The surface covered here belongs to a helix-turn-helix domain-containing protein from Alcaligenaceae. It spans several helices and their connecting loops, and mixes nonpolar side chains with charged ones. The binder is a 94-residue helical minibinder. All structures and binding outcomes are predictions, and none has been checked by experiment.

Target sequence: MDTKPCHEPLLRACHLVGGQAALARLLGVAPSTVNQWVTLVRPIPFERCLGIEAAVAAQVVCEELLPSFNWAALRKRGRARKRRGVAVSELAALDPAHA

Starting binder sequence: SLLERYIEARKRKYEKLKELLREAAKRGKPLTAKEVYAAVPDSYYDYEDRLAKELSKELGVSENELLYAVSAALAEGYSLEEAVERIRRAYRAQ

Predicted complex (target, then binder):
Amino acid sequence: MDTKPCHEPLLRACHLVGGQAALARLLGVAPSTVNQWVTLVRPIPFERCLGIEAAVAAQVVCEELLPSFNWAALRKRGRARKRRGVAVSELAALDPAHA
Amino acid sequence: SLLERYIEARKRKYEKLKELLREAAKRGKPLTAKEVYAAVPDSYYDYEDRLAKELSKELGVSENELLYAVSAALAEGYSLEEAVERIRRAYRAQ
Repeated sequence: MDTKPCHEPLLRACHLVGGQAALARLLGVAPSTVNQWVTLVRPIPFERCLGIEAAVAAQVVCEELLPSFNWAALRKRGRARKRRGVAVSELAALDPAHA
Repeated sequence: SLLERYIEARKRKYEKLKELLREAAKRGKPLTAKEVYAAVPDSYYDYEDRLAKELSKELGVSENELLYAVSAALAEGYSLEEAVERIRRAYRAQ
């Protein structure tokens, strides 16, 4: 049994765009860089998470790609995620509470 | 120091991306991959990779560990000085 995990959300992003090399071309990085992220040799730098999310039209999001990063602080106001009536705290519209 | 330069380079990218995200939110459109790449081109990675190699030797930690630690510090919102101190403390026990 292989005990070597991989980056499942990033693999999903790769499949959406046609593979690791295709994602690398979209991001402007070497294919080996993407493979290092997929095989967990290196973490995805936070700036690349944004590019990956953009490349797949948010079908994979930064919070999946690098969960340890404080995306709320980076996104500040989080407005881009909420287009449905500002009804309310129906759920995860997190405050900028991770201050 | 090399550590200060490394963290400063990554912090600069962090601040650029915050600005891009704010502008994207204002216009109601998500960032494109091309916009992100233009803000943080590959040449920045070459510089940071060289610093990370030297720092890995200096601090006695893998490049992967260093990249993770710095990224985590920036995510916590530490200032440059706080991030430097936190990283130095983390590797003092080696």

The calculation cannot place the starting binder on the target with confidence.

## Round 1: Neighbors in helix 1

Leu17→Met and Lys18→Leu are together disfavored by the calculation. Neither the start nor this variant docks reliably, so contacts cannot explain the difference. The start is kept.

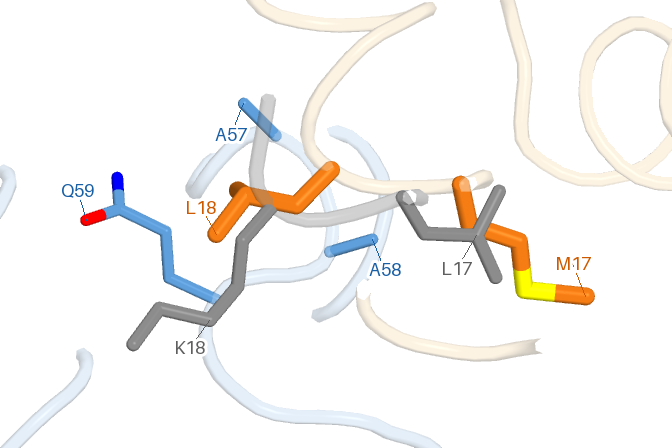
Leu17→Met and Lys18→Leu near target Ala57, Ala58 and Gln59, with old side chains in gray, new ones in orange and target residues in blue. Dashes in these pictures mark polar contacts in a single prediction; a bond that most other predictions lack is treated as absent in the text.

## Round 2: Helices 1 and 4 and a loop

With Arg10→Gln, Tyr14→Asn, Leu31→Tyr and Leu74→Val, the design is predicted to bind worse. Its placement remains uncertain, leaving no interface to interpret, and the mutations are dropped.

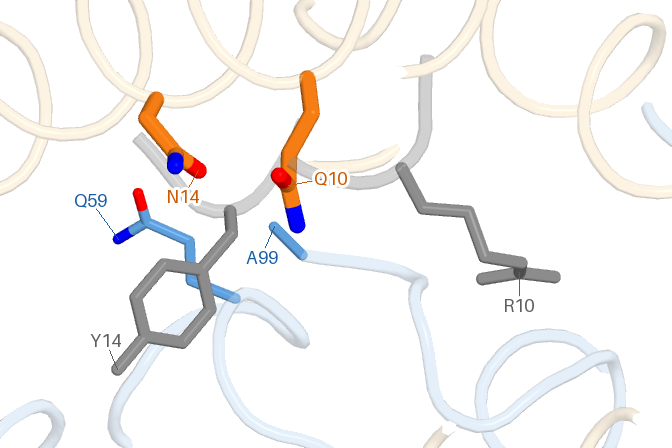
Tyr14→Asn and Arg10→Gln with target Gln59 and Ala99.

## Round 3: Positions 22, 36 and 75

The calculation disfavors Arg22→Lys, Val36→Lys and Ala75→Leu. These changes in helices 1, 2 and 4 produce no dependable pose, and the start remains the best design so far.

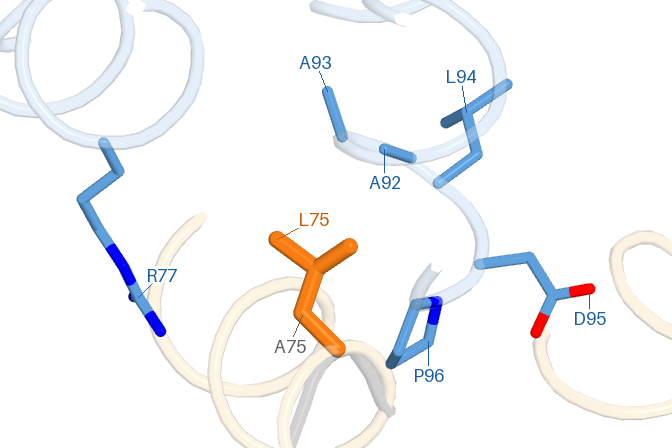
Ala75→Leu with target Arg77 and the stretch from Ala92 to Pro96.

## Round 4: Positions 17 and 42

Leu17→Met and Asp42→Glu give a design predicted to bind far better. A defined pose now appears. In helix 1, binder Met17 rests against target Phe46, Glu47 and Leu50, a largely nonpolar patch that plausibly suits its flexible side chain. In helix 3, binder Glu42 meets target Val29 and hydrogen-bonds to target Thr33.

Neither mutation can take the credit alone, and Met17 also appears in the disfavored pair of round 1. Both are carried forward in the best design so far.

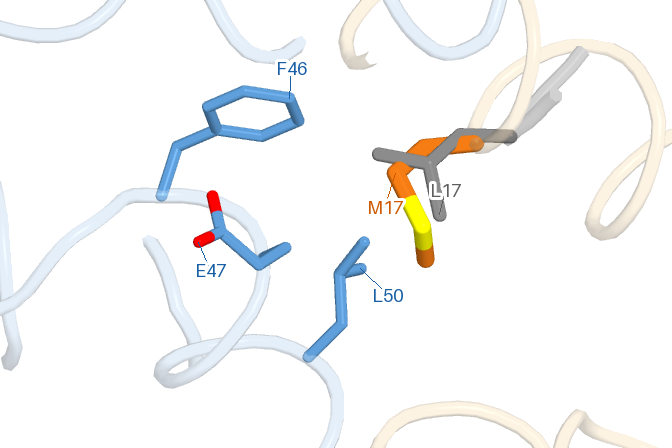
Leu17→Met with target Phe46, Glu47 and Leu50.

## Round 5: Helices 2, 3 and 4

Ala33→Arg, Glu42→Pro and Leu67→Val are strongly disfavored and are discarded. Beforehand, binder Ala33 sits against target Gly51, binder Glu42 bonds to target Thr33, and binder Leu67 grazes target Pro43. Afterward, no reliable pose remains. Arginine may be too large for the alanine's space, while proline removes a hydrogen-bonding side chain and could distort helix 3.

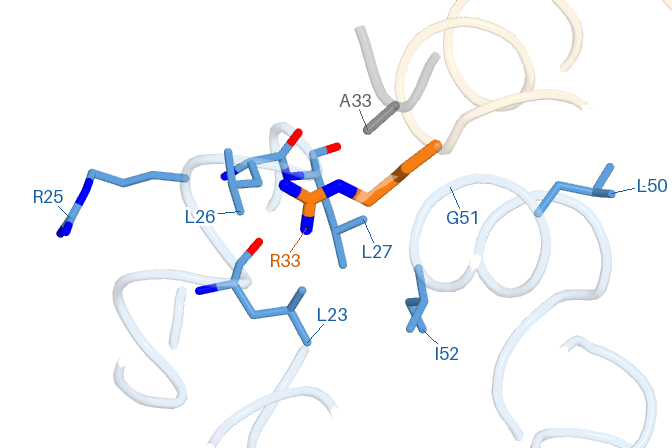
Ala33→Arg, overlaid on the earlier pose, near target Leu26, Leu27, Leu50 and Gly51.

## Round 6: Helices 2 and 4

Predicted binding is far worse with Ala33→Trp, Val36→Asn, Ala73→Phe and Ala75→Ile. The pose becomes uncertain. In the parent, binder Ala33 and Val36 together cover target Glu47, Leu50 and Gly51, a close fit that a bulky tryptophan or polar asparagine could spoil. Binder Ala75 touches target Asn70, while binder Ala73 has no steady partner. None of the mutations is kept.

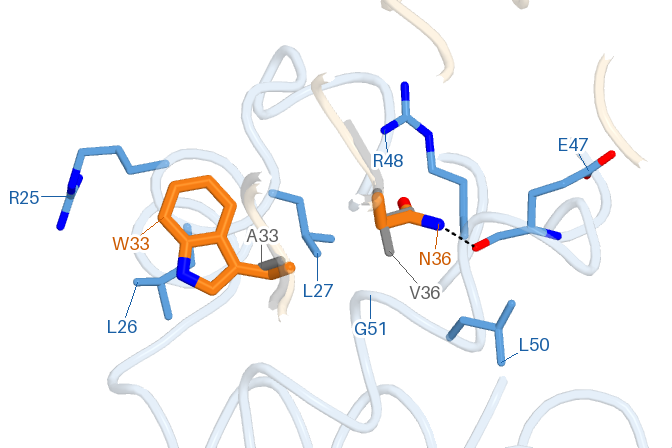
Ala33→Trp and Val36→Asn with target Leu27, Glu47, Arg48, Leu50 and Gly51.

## Round 7: Helices 1, 4 and 5

Lys18→Trp, Tyr68→Asn, Ala73→Lys and Ala90→Ile are heavily disfavored by the calculation. In the parent, binder Lys18 lies against target Leu74 and binder Tyr68 against target Ser68, while the two alanines make no lasting contact. The variant cannot be docked with confidence, so the cause is unresolved, and the round 4 design stays.

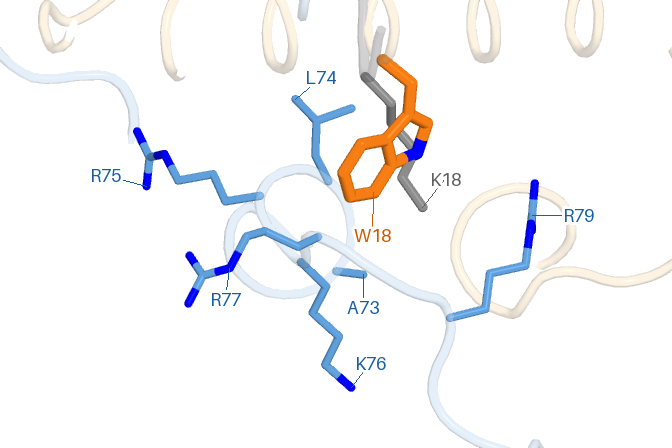
Lys18→Trp, overlaid on the earlier pose, near target Ala73, Leu74, Arg75 and Arg79.

## Round 8: Positions 13, 37, 64 and 75

The variant carrying Lys13→Ala, Tyr37→Ala, Asn64→Thr and Ala75→Asn is predicted to bind worse and is set aside. In helix 1, binder Lys13 contacts target Phe46 and forms a salt bridge with target Glu47. Alanine still touches that glutamate but cannot pair with its charge. In helix 2, binder Tyr37 covers target Leu27 and Gly28, whereas alanine only brushes the leucine.

The pose shifts. Binder Thr64 stays at the fringe of target Pro43, and binder Asn75 meets target Ala73. Binder Arg10 takes up a salt bridge with target Glu47, apparently without making up for the losses.

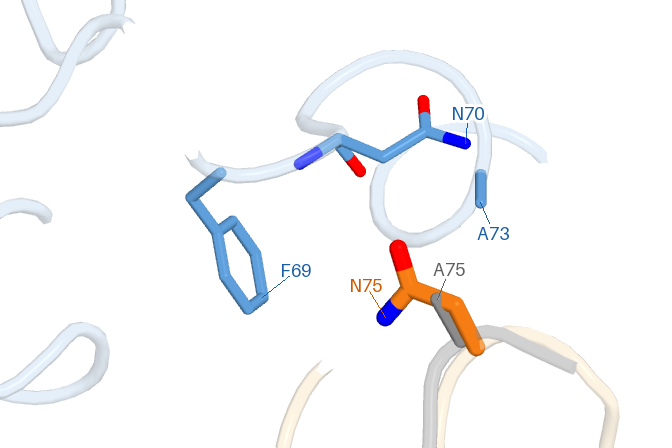
Ala75→Asn with target Phe69, Asn70 and Ala73.

## Round 9: Mostly helix 3

Lys11→Gln, Glu42→Asn, Tyr45→Glu and Asp49→Ser make predicted binding much worse. The defined pose disappears, and the set is dropped. In the parent, binder Tyr45 lies over target Pro45 and hydrogen-bonds to target Glu47 and Arg48, while binder Asp49 pairs with target Arg42. Putting an acid in place of the ring near target Glu47 and removing that salt bridge are both plausible costs. Binder Glu42 also has a hydrogen bond to lose, whereas Lys11 has no steady contact.

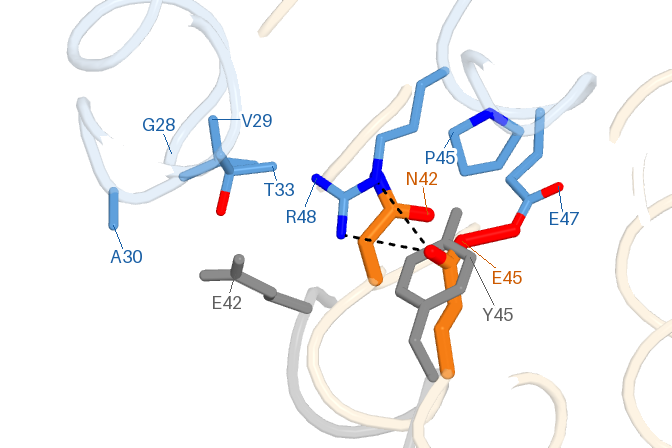
Tyr45→Glu and Glu42→Asn with target Val29, Thr33, Pro45, Glu47 and Arg48.

## Round 10: Three alanines

Ala33→Glu, Ala75→Leu and Ala90→Lys leave predicted binding about the same. The pose, however, is different. Binder position 33 leaves target Gly51 and skims the target near Gly18 and Ala21. Binder position 75 trades target Asn70 for Leu50, Glu53 and Ala54, and binder Lys90 finds no partner. The tie therefore does not show that glutamate fits the original site, and the round 4 design is retained.

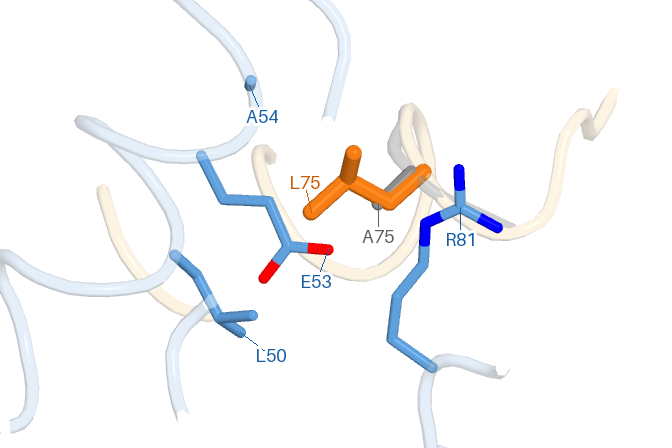
Ala75→Leu with target Leu50, Glu53, Ala54 and Arg81.

## Round 11: Positions 17, 42 and 90

The calculation strongly disfavors Met17→Leu, Glu42→Asp and Ala90→Lys. Binder Leu17 reaches the same target residues as methionine, so its own contacts do not explain the drop. The shorter binder Asp42 exchanges target Val29 and Thr33 for Gly28 and a salt bridge with target Arg48.

As the pose shifts, binder Lys13 no longer lies against target Phe46 and Glu47, and binder Tyr14 loses its hydrogen bond to the backbone of target Leu74. This suggests a poorer seat for helix 1. Met17 and Glu42 stay in the binder.

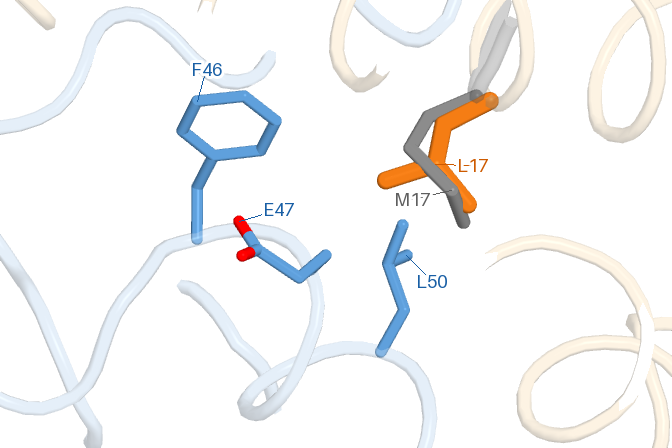
Met17→Leu with target Phe46, Glu47 and Leu50.

## Round 12: Positions 37 and 49

With Tyr37→Ser and Asp49→Glu, the design is predicted to bind far worse, and neither is adopted here. Binder Ser37 replaces the ring's contact with target Leu27 and Gly28 by a hydrogen bond to the backbone of target Leu26. Binder Glu49 keeps the salt bridge to target Arg42, but the pose shifts, parting binder Ala33 from target Gly51 and binder Val36 from target Glu47. The longer acid, the missing ring or their combination could be responsible.

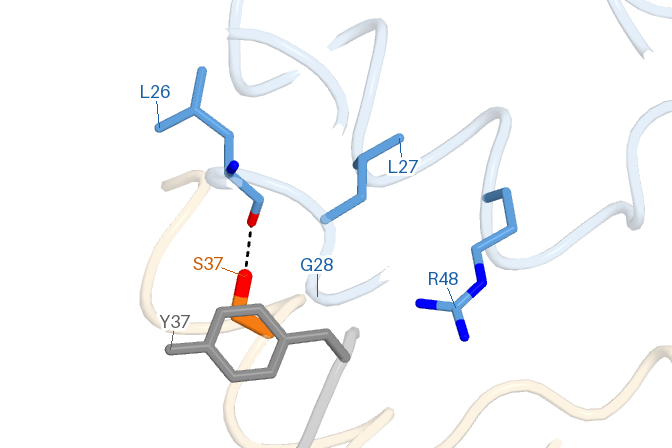
Tyr37→Ser with target Leu26, Leu27, Gly28 and Arg48.

## Round 13: Positions 21, 32 and 49

Leu21→Asp, Thr32→Met and Asp49→Tyr are sharply disfavored. No trustworthy pose survives, and the mutations are discarded. In the parent's helix 1, Leu21 nestles against target Leu50 and Leu74, where burying a carboxylate is likely to be costly. Tyrosine at binder position 49 cannot form the salt bridge with target Arg42. The binder's loop residue Thr32 has only marginal contact with target Ala54 to lose.

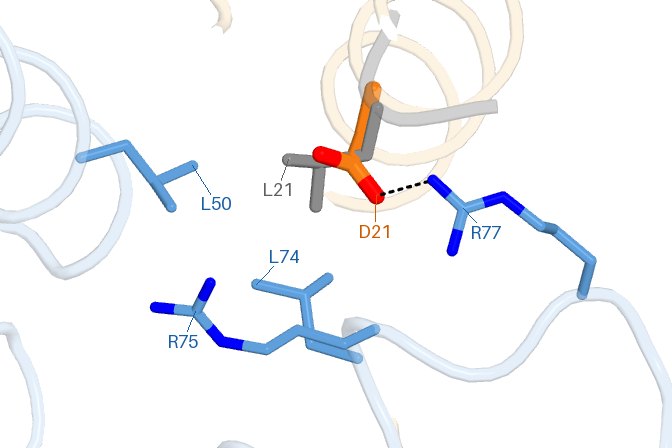
Leu21→Asp with target Leu50, Leu74, Arg75 and Arg77.

## Round 14: Positions 13, 65 and 74

Predicted binding falls steeply with Lys13→His, Glu65→Trp and Leu74→Arg. The variant has no settled placement. Of these binder residues, only Lys13 steadily contacts the target in the parent, and a shorter, mostly neutral histidine would poorly replace its salt bridge to target Glu47. The helix 4 mutations might also disturb the binder's fold. The round 4 design remains the best so far.

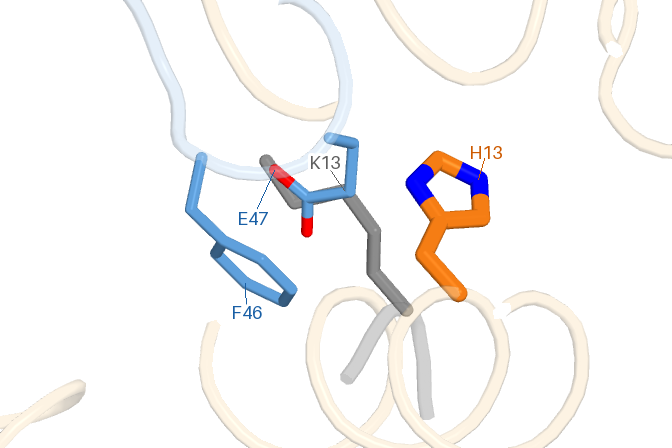
Lys13→His with target Phe46 and Glu47.

## Round 15: Positions 7, 71 and 75

Ile7→Ala, Ser71→Asn and Ala75→Asn are favored by the calculation, and all are carried forward. In the binder's helix 4, position 71 moves from target Phe69 to Pro43, and position 75 from target Asn70 to Phe69. Binder position 7 has no steady contact before or after.

In the shifted pose, binder Arg10 reaches target Phe46, binder Glu48 forms a salt bridge with target Arg42, and binder Asn64 hydrogen-bonds to the backbone of target Val41. The gain may come from this wider resettling, especially as Asn75 also appears in the disfavored set of round 8.

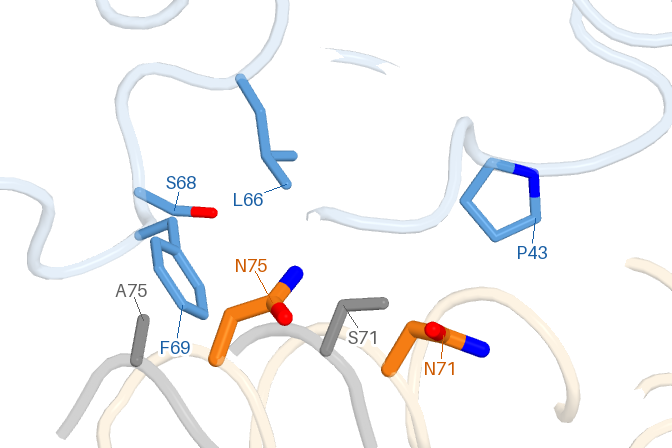
Ala75→Asn and Ser71→Asn with target Pro43, Leu66, Ser68 and Phe69.

## Round 16: Positions 11, 18, 37 and 68

Adding Lys11→Arg, Lys18→Arg, Tyr37→Ser and Tyr68→His gives a design predicted to bind better, and all are kept. Binder Arg18 retains lysine's contact with target Leu74 and adds hydrogen bonds to the backbone of target Ala73 and Leu74, despite lying against the like-charged target Arg79. Binder Arg11, like the lysine, has no steady partner.

Binder Ser37 gives up the ring's contacts but hydrogen-bonds to target Arg48 and the backbone of target Leu27. Its partners differ from those in round 12, so its value probably depends on the surrounding design. Binder His68 stays against target Arg42 and Pro43, keeping tyrosine's hydrogen bond to the backbone of target Leu40 but not that of Arg42. Elsewhere, binder Leu67 settles onto target Pro43, and binder Val40 loses a backbone hydrogen bond to target Arg48. No single mutation is isolated.

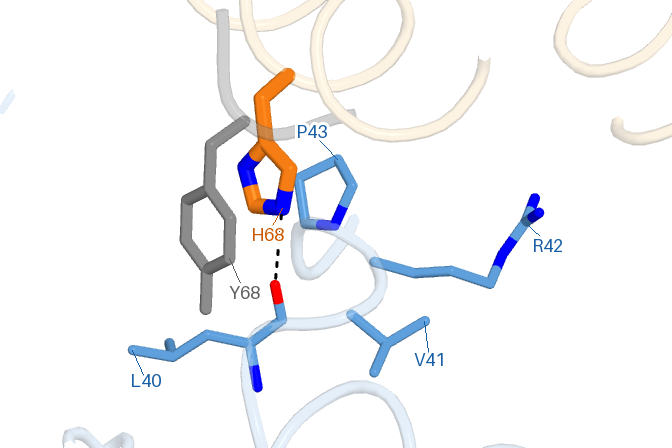
Tyr68→His with target Leu40, Val41, Arg42 and Pro43.

## The resulting design

The round 16 design is the best overall and is predicted to bind far better than the start, with a confidently modelled interface.

Final binder sequence: SLLERYAEARRRKYEKMRELLREAAKRGKPLTAKEVSAAVPESYYDYEDRLAKELSKELGVSENELLHAVNAALNEGYSLEEAVERIRRAYRAQ

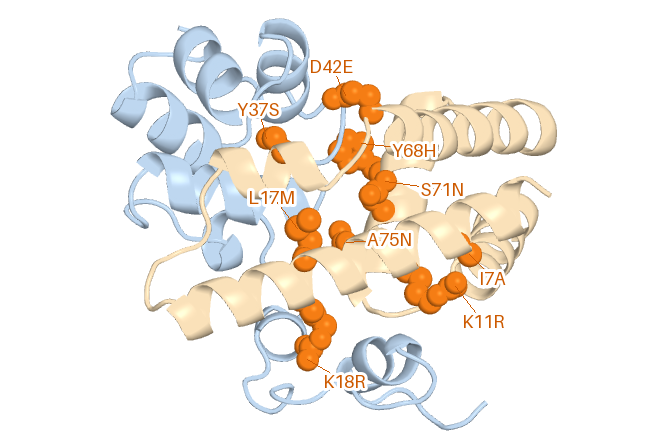
The final complex, with the target in pale blue, the binder in pale orange and side chains that differ from the start as orange spheres.

## What this target wants

The predictions favor nonpolar cover for target Phe46, Leu50 and Leu74, supplied by binder Tyr14, Met17 and Leu21. Long basic side chains flank this patch, with binder Lys13 pairing with target Glu47 and binder Arg18 bonding to the target backbone. Compact binder residues, Ala33 and Val36, fit against target Gly51.

On the polar side, the favored design uses the hydroxyl-bearing Ser37 and Tyr45 to engage target Arg48, and the acids Glu48 and Asp49 to pair with target Arg42. In helix 4, binder Leu67 and the polar His68 and Asn71 gather around target Pro43, while binder Asn75 meets target Phe69.

The calculation disfavors sets that put bulk at binder position 33, put polar or charged groups at 21 or 36, or replace Lys13, Tyr45 or Asp49. Because the mutations come in groups, each of these single-position preferences is an inference.